# Substitutions in a minibinder against the cell shape determination protein CcmA

Target, CcmA from Betaproteobacteria: MADINPNNNNLVIGEGVTFKGSITAPGKAVINGNVTGELIADDLLIGNKGQVTGTVRAREIDVHGELNEDIICKEHLLIHSTGKVSGTLEYRELEIQRGGQFRGNMTQK

Starting minibinder, 84 residues: EKKYKLRFEASILGLDEDEDEEIELEYDENGKIIKVKISKKLEKYYKKLGPNIFAFKDKKSGKYLIFYNKKGNLYIKLSKKLLQ

A model of the two together, with the target as the first chain:
């Protein structure tokens, strides 16, 4: 198992940014703005003001903001107390903190 | 080989342009720019600020969409000012 360098391969989309299109990030993506389209990353953190809508593929996802539509989470999805997830979710492990919300269909793999 | 691949529409810049005007960017894992494709209509809003730093001006708001690398991370932020 290779060591992980925490200072490499991160994408940070700042507050107020609106991105429409597709993103492939080689490591962790931190979303504090609004992303619509396709997002592929190893790890995904959606901040309190972040919103992602469309097709998402990641191994681990932490949601403080909003995540909508088609979600494929290969390992672990965490919905924090402020988080709202809706749509179609594939996951292996799911954790929902008190106050976190999910609406839609989910399939455990 | 790890890369950032970003494709976005001109509408994110607050422009009243056609939606098929696109900007395509690729960065490697060290923040080195591999590919930049900008349509000719959008070149007037583009400003290169350094080797791994560039911006697009949002004409309506006067703000800038800034792309920059720091310590191997790619940042995209909205700012009222250009970086120094």
């Amino acid at each position: 198992m290779a060591d992980i360098n925490p200072n490499n391969n991160n994408l940070v989309i700042g507050e107020g940014v609106t991105f429409k299109g597709s993103i492939t990030a080689p490591g962790k993506a931190v979303i504090n703005g609004n992303v619509t389209g396709e997002l592929i990353a190893d790890d995904l953190l959606i901040g309190n003001k972040g919103q992602v809508t469309g097709t998402v593929r990641a191994r681990e996802i932490d949601v403080h903001g909003e995540l909508n539509e088609d979600i494929i989470c290969k390992e672990h999805l965490l919905i924090h107390s402020t988080g709202k997830v809706s749509g179609t979710l594939e996951y292996r492990e799911l954790e929902i903190q008190r106050g976190g919300q999910f609406r839609g269909n989910m399939t455990q793999k | 080989e790890k890369k950032y691949k970003l494709r976005f529409e001109a509408s994110i810049l607050g422009l009243d342009e056609d939606e098929d005007e696109e900007i395509e960017l690729e960065y490697d894992e060290n923040g080195k720019i591999i590919k930049v494709k900008i349509s000719k209509k959008l070149e007037k809003y583009y400003k290169k600020l350094g080797p791994n730093i560039f911006a697009f001006k949002d004409k309506k708001s006067g703000k800038y969409l800034i792309f920059y690398n720091k310590k191997g991370n790619l940042y995209i932020k909205l700012s009222k000012k250009l970086l120094q």

The site spans target residues N8 to P26. Its strand segments carry the nonpolar side chains of L11, V12, I13, F19, I23 and A25, while N9, N10, V17 and P26 lie in adjoining loops. In the starting design, binder strand 1 pairs with the target through backbone hydrogen bonds from K5, R7 and E9 to target T24, S22 and K20. Binder strand 7 does likewise, with L74 and I76 bonding to target N10, V12 and G14.

All structures and outcomes are computed, and no statement about binding has been tested by experiment.

(1) R7K, in binder strand 1, scores above the starting design and is carried forward. Arginine and lysine make the same backbone hydrogen bond with target S22, and both are positively charged. New contacts appear elsewhere, between binder K5 and target T24 and between binder I76 and target F19. These may reflect a subtly different fit, but nothing at position 7 itself explains the gain.

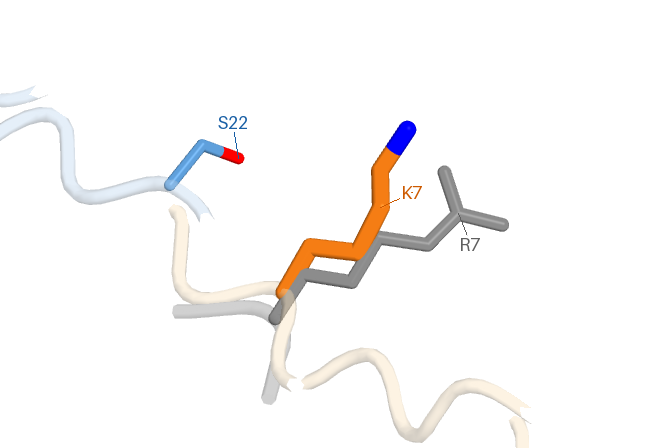
R7K beside target S22, with the old side chain in gray, the new one in orange and the target in blue. Throughout, dashed lines are the polar contacts of just the one model drawn; only those that persist from model to model count as bonds in the text.

(2) I12D and G72L, both in binder loops, together score far below the best design so far. Beforehand, binder I12 rests against target F19 and K20, and binder G72 only grazes target N10. The variant cannot be placed reliably on the target. A charge beside an aromatic ring may be costly, as may the loss of a flexible glycine just before strand 7, but the two effects cannot be separated.

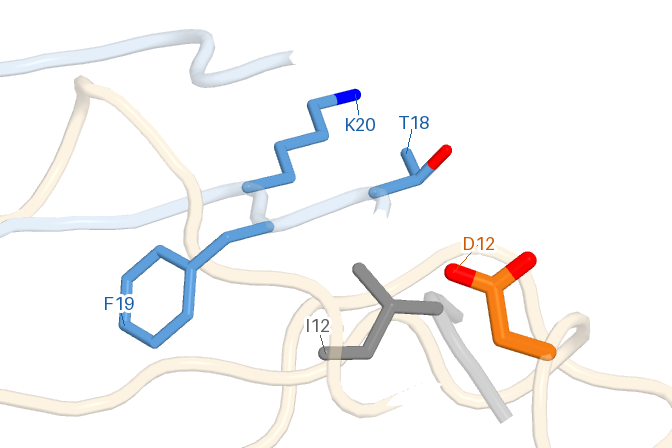
I12D overlaid on the earlier design's pose, with target T18, F19 and K20.

(3) With L6K, in binder strand 1, predicted affinity decreases sharply. The leucine lies against target F19 and I23, and the lysine variant has no dependable binding mode. The likely reason is that a charged amine must give up water to occupy this nonpolar patch and gets little in return.

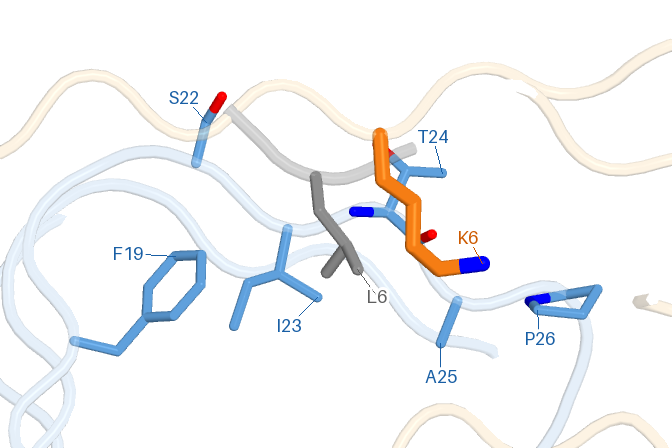
L6K overlaid on the earlier design's pose, near target F19, S22 and I23.

(4) K3L, in the binder's N-terminal loop, combined with L6D in strand 1, gives a much poorer predicted binder. Binder K3 only brushes target T24, A25 and P26, whereas binder L6 sits against target F19 and I23. No trustworthy complex emerges for the variant. By analogy with step 3, the charge at position 6 is the more plausible cause, although K3L is never tested alone.

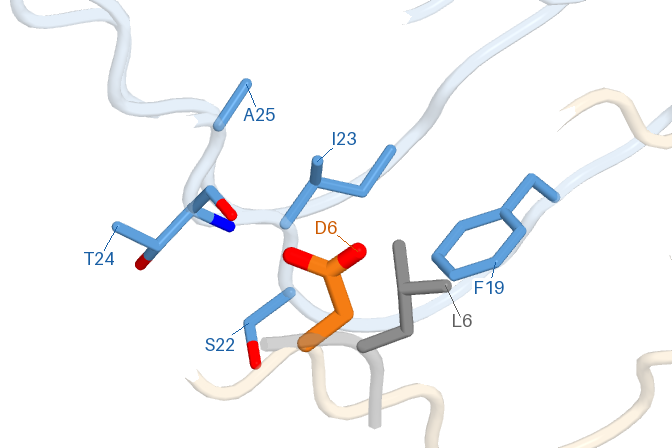
L6D overlaid on the earlier design's pose, with target F19 and S22 to A25.

(5) N73Y, in binder strand 7, scores far below the best design so far. The asparagine touches target N10. The tyrosine keeps that contact, adds a hydrogen bond to the same residue and reaches target V12, while binder G72 gains a backbone hydrogen bond with target N10. These contacts do not explain the decline, and they show that a design can gain interactions yet fare worse overall.

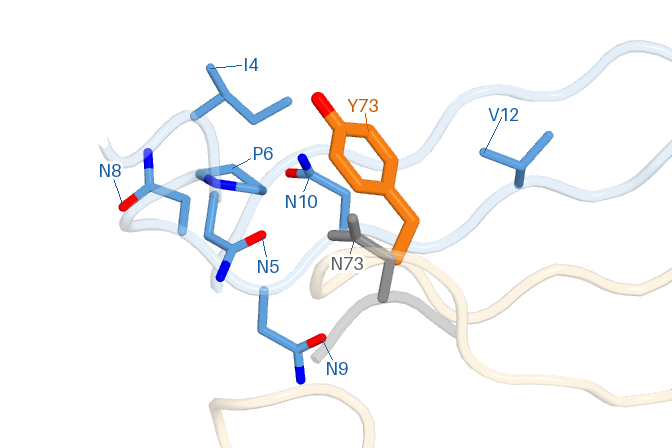
N73Y among target residues including N8, N9, N10 and V12.

(6) V36D, in binder strand 3, and N73T, in strand 7, together leave predicted affinity about unchanged, and neither is kept. Binder position 36 has no consistent contact with the target as either valine or aspartate. Binder T73 hydrogen bonds to the backbone of target N9 and touches target N9, N10 and V12, while binder K5 stops resting against target T24. Position 73 may accommodate a small polar residue more readily than a bulky ring, though the accompanying substitution makes this uncertain.

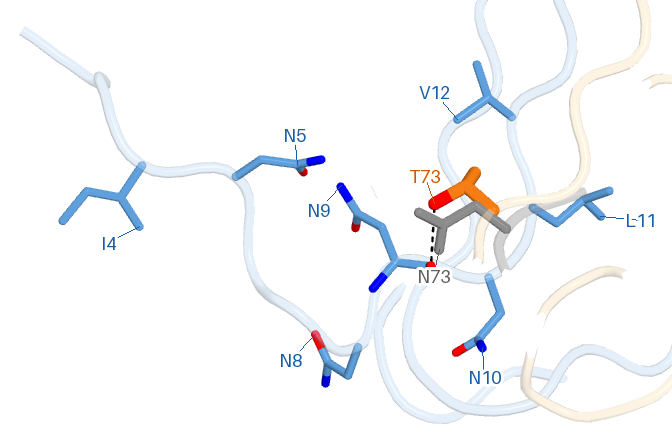
N73T with nearby target residues, including N9, N10, L11 and V12.

(7) F8E, in binder strand 1, produces a large decrease in predicted affinity. Binder F8 lies against target F19, one aromatic side chain on another. With glutamate there, the binder's placement becomes uncertain. A carboxylate offers no comparable nonpolar surface and is probably unfavorable so close to the target's ring.

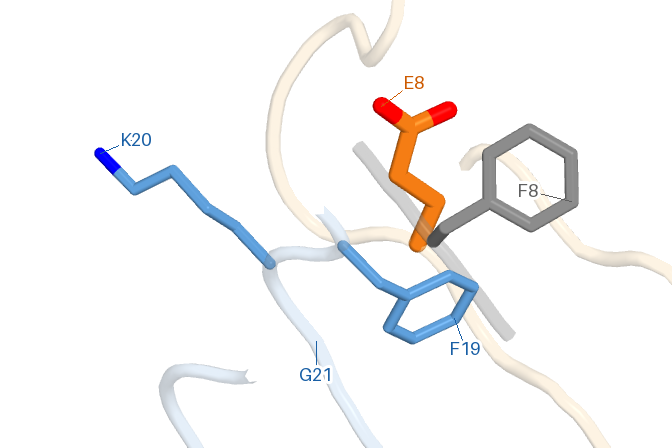
F8E beside target F19, K20 and G21.

(8) K2Y, in the binder's N-terminal loop, yields a far poorer predicted binder. The lysine leans on target P26 at the edge of the site, and the variant has no well-defined bound arrangement. Aromatic rings often sit well against proline, so the original contact gives no clear reason for so large a loss.

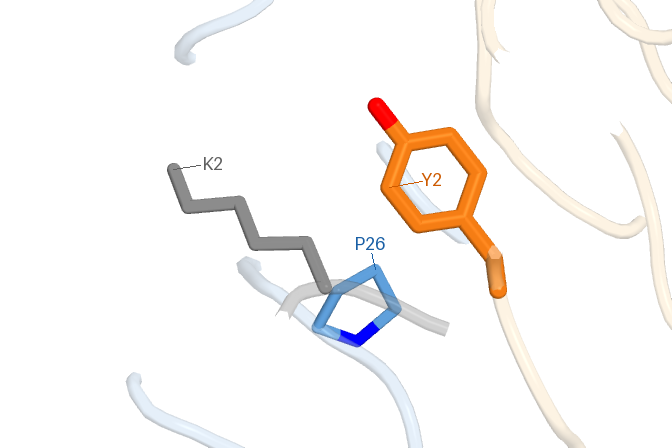
K2Y overlaid on the earlier design's pose, next to target P26.

(9) Y4Q, in binder strand 1, scores far below the best design so far. The tyrosine contacts target N10, L11 and P26 and hydrogen bonds to the backbone of target N10. The glutamine variant cannot be positioned with any certainty. Since glutamine can also form hydrogen bonds, the more important loss is probably the broad face of the ring.

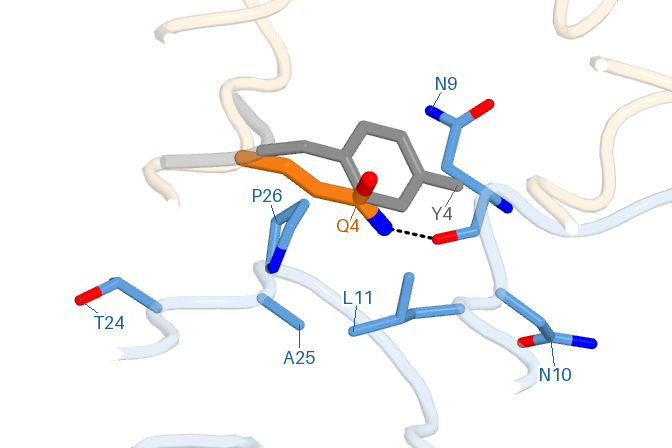
Y4Q with target N9 to L11 and T24 to P26.

(10) F8Q in binder strand 1 and I76F in strand 7 together decrease predicted affinity greatly. Beforehand, both residues touch target F19. Binder I76 also fits against target L11 and I13 and makes backbone hydrogen bonds with target V12 and G14. The variant gives no reliable complex. Losing the ring at position 8 would be consistent with step 7, but crowding at position 76 could also contribute.

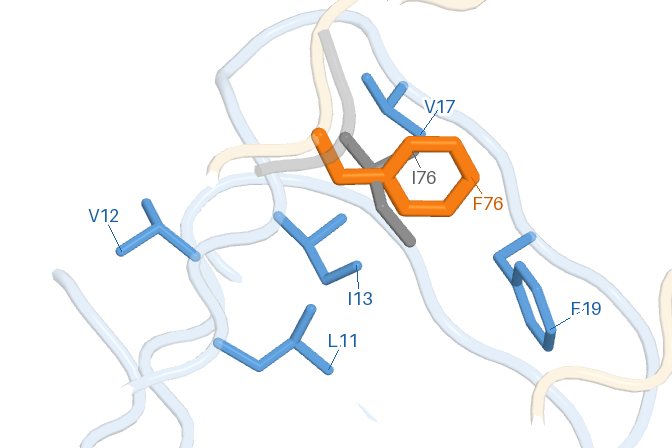
I76F with target L11, V12, I13, V17 and F19.

(11) Y4H, in binder strand 1, makes a much poorer predicted binder. Histidine keeps the contact with target P26 and reaches target N9, but gives up the tyrosine's interactions with target N10 and L11. Binder K5 no longer rests against target T24, and the salt bridge from binder E9 to target K20 disappears. Aromaticity alone seems insufficient here, perhaps because the histidine ring is too small and polar.

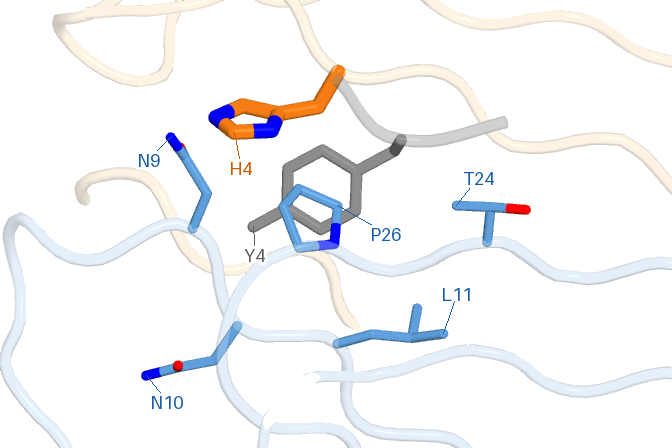
Y4H with target N9, N10, L11, T24 and P26.

(12) F8R, in binder strand 1, scores far below the best design so far. Arginine still lies against target F19, and binder K2 gains a contact with target N9. However, binder I12 comes away from target F19 and K20, and binder K5 loses its packing against target T24. The charged side chain probably disturbs the nonpolar cluster around target F19, in keeping with the other polar replacements at position 8.

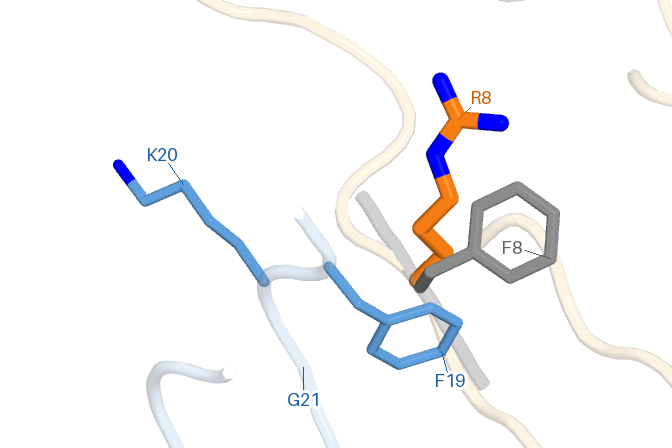
F8R beside target F19, K20 and G21.

(13) With L6F, in binder strand 1, predicted affinity decreases steeply. Phenylalanine retains the leucine's contacts with target F19 and I23 and extends to target L11. Elsewhere, binder I76 parts from target F19, binder K5 stops resting against target T24, and binder E9 loses its salt bridge to target K20. The larger ring may displace its neighbors. Taken with steps 3 and 4, this suggests that position 6 needs a suitable size as well as nonpolar character.

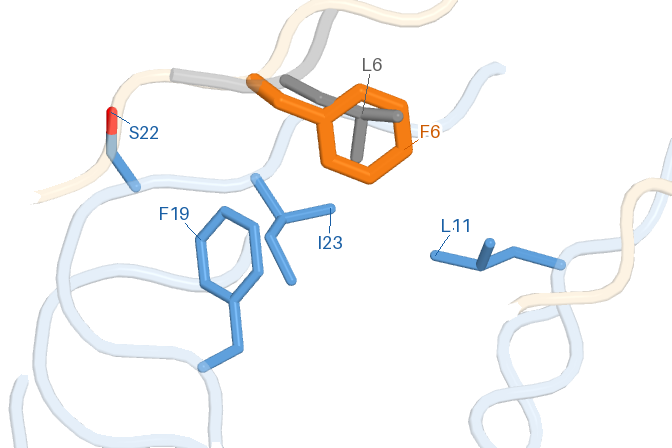
L6F with target L11, F19, S22 and I23.

(14) Y4F, in binder strand 1, gives a better predicted binder and is carried forward with R7K. Without the hydroxyl, the hydrogen bond to target N10 is gone, and the ring leaves target N10 and L11 to lie against target T24, A25 and P26. Binder K5 and Y27 each gain a hydrogen bond to target T24, and binder Y27 meets target P26. Binder K2 and K5 lose their packing against target P26 and T24, respectively, and the salt bridge from binder E9 to target K20 opens. Set against glutamine and histidine, the result suggests that position 4 favors a large nonpolar ring and can do without a hydrogen bond.

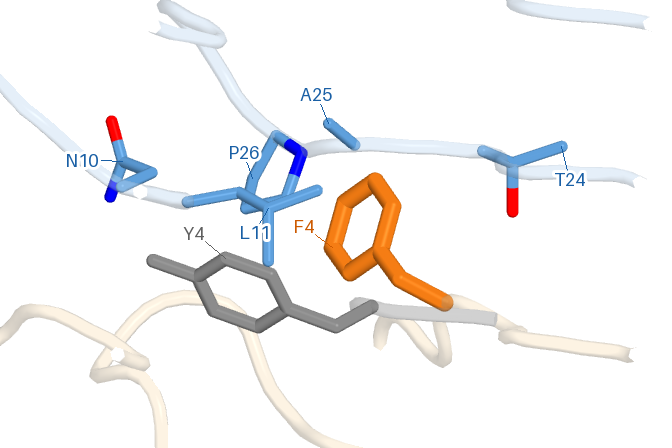
Y4F with target N10, L11, T24, A25 and P26.

(15) Y27F in binder strand 2 and F54Q in strand 5 together increase predicted affinity, and both are kept. Binder Y27 hydrogen bonds to the backbone of target T24 and touches target P26, whereas F27 has no persistent target contact. Binder position 54 has none before or after. Binder F4 now reaches target N10 and L11 in place of T24, and binder K5 loses its added hydrogen bond to target T24. The gain may come indirectly from this reseating of F4, but it cannot be assigned to either substitution alone.

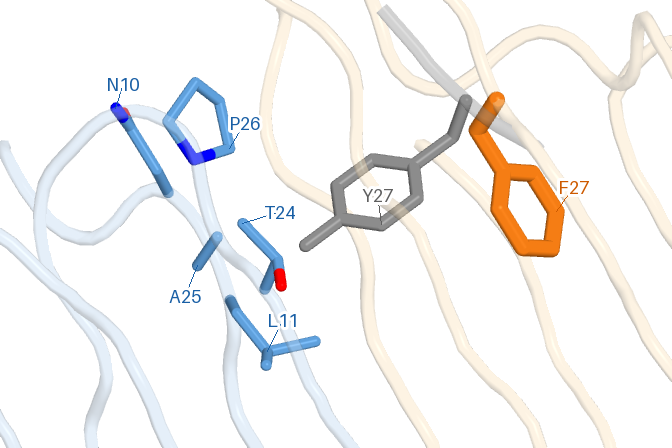
Y27F with target N10, L11, T24, A25 and P26.

(16) K7R, which restores the starting residue in binder strand 1, scores about level with the best design so far and is not adopted. Arginine keeps the backbone pairing with target S22 and adds a further hydrogen bond to it, without evident benefit. The advantage of lysine in step 1 therefore seems to depend on the surrounding sequence.

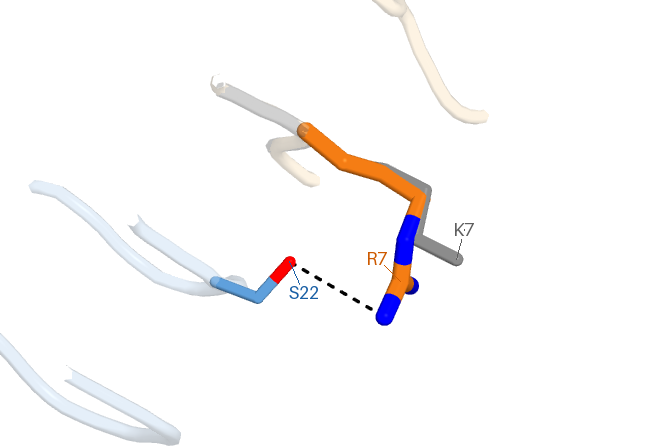
K7R beside target S22.

The best design overall comes from step 15 and carries Y4F, R7K, Y27F and F54Q. It scores far above the starting design, and its interface is predicted with confidence.

Final sequence: EKKFKLKFEASILGLDEDEDEEIELEFDENGKIIKVKISKKLEKYYKKLGPNIQAFKDKKSGKYLIFYNKKGNLYIKLSKKLLQ

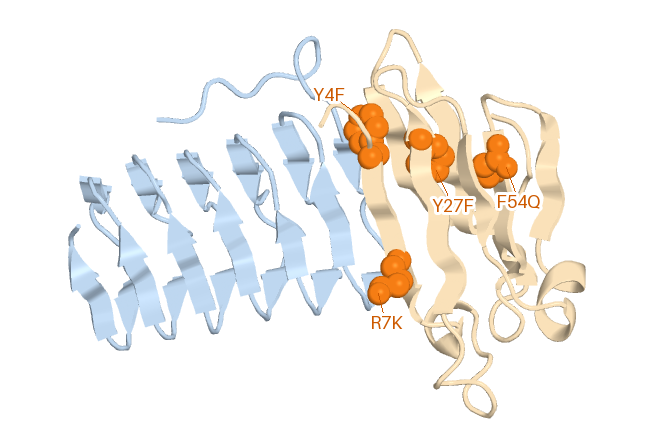
The final complex, with the target in pale blue, the binder in pale orange and the side chains that differ from the start as orange spheres.

For this target, the predictions favor a binder that pairs its backbone with both stretches of the site. Binder positions 5, 7 and 9 bond to target T24, S22 and K20, and positions 74 and 76 bond to target N10, V12 and G14. Lysine and arginine serve about equally at position 7 in the final design, and the salt bridge from binder E9 appears dispensable.

The clearest side-chain preferences lie along binder strand 1: phenylalanine at position 4 against target N10, L11, A25 and P26, leucine at position 6 against target F19 and I23, and phenylalanine at position 8 against target F19. Binder I12, L65, L74, Y75 and I76 extend this largely nonpolar surface over target L11, V12, I13, V17 and F19, although none is varied alone. The predictions disfavor glutamine or histidine at position 4, charge at positions 6 and 8, and bulky aromatic rings at positions 2, 6 and 73. Overall, they favor well-fitted nonpolar side chains over added hydrogen bonds or sheer bulk.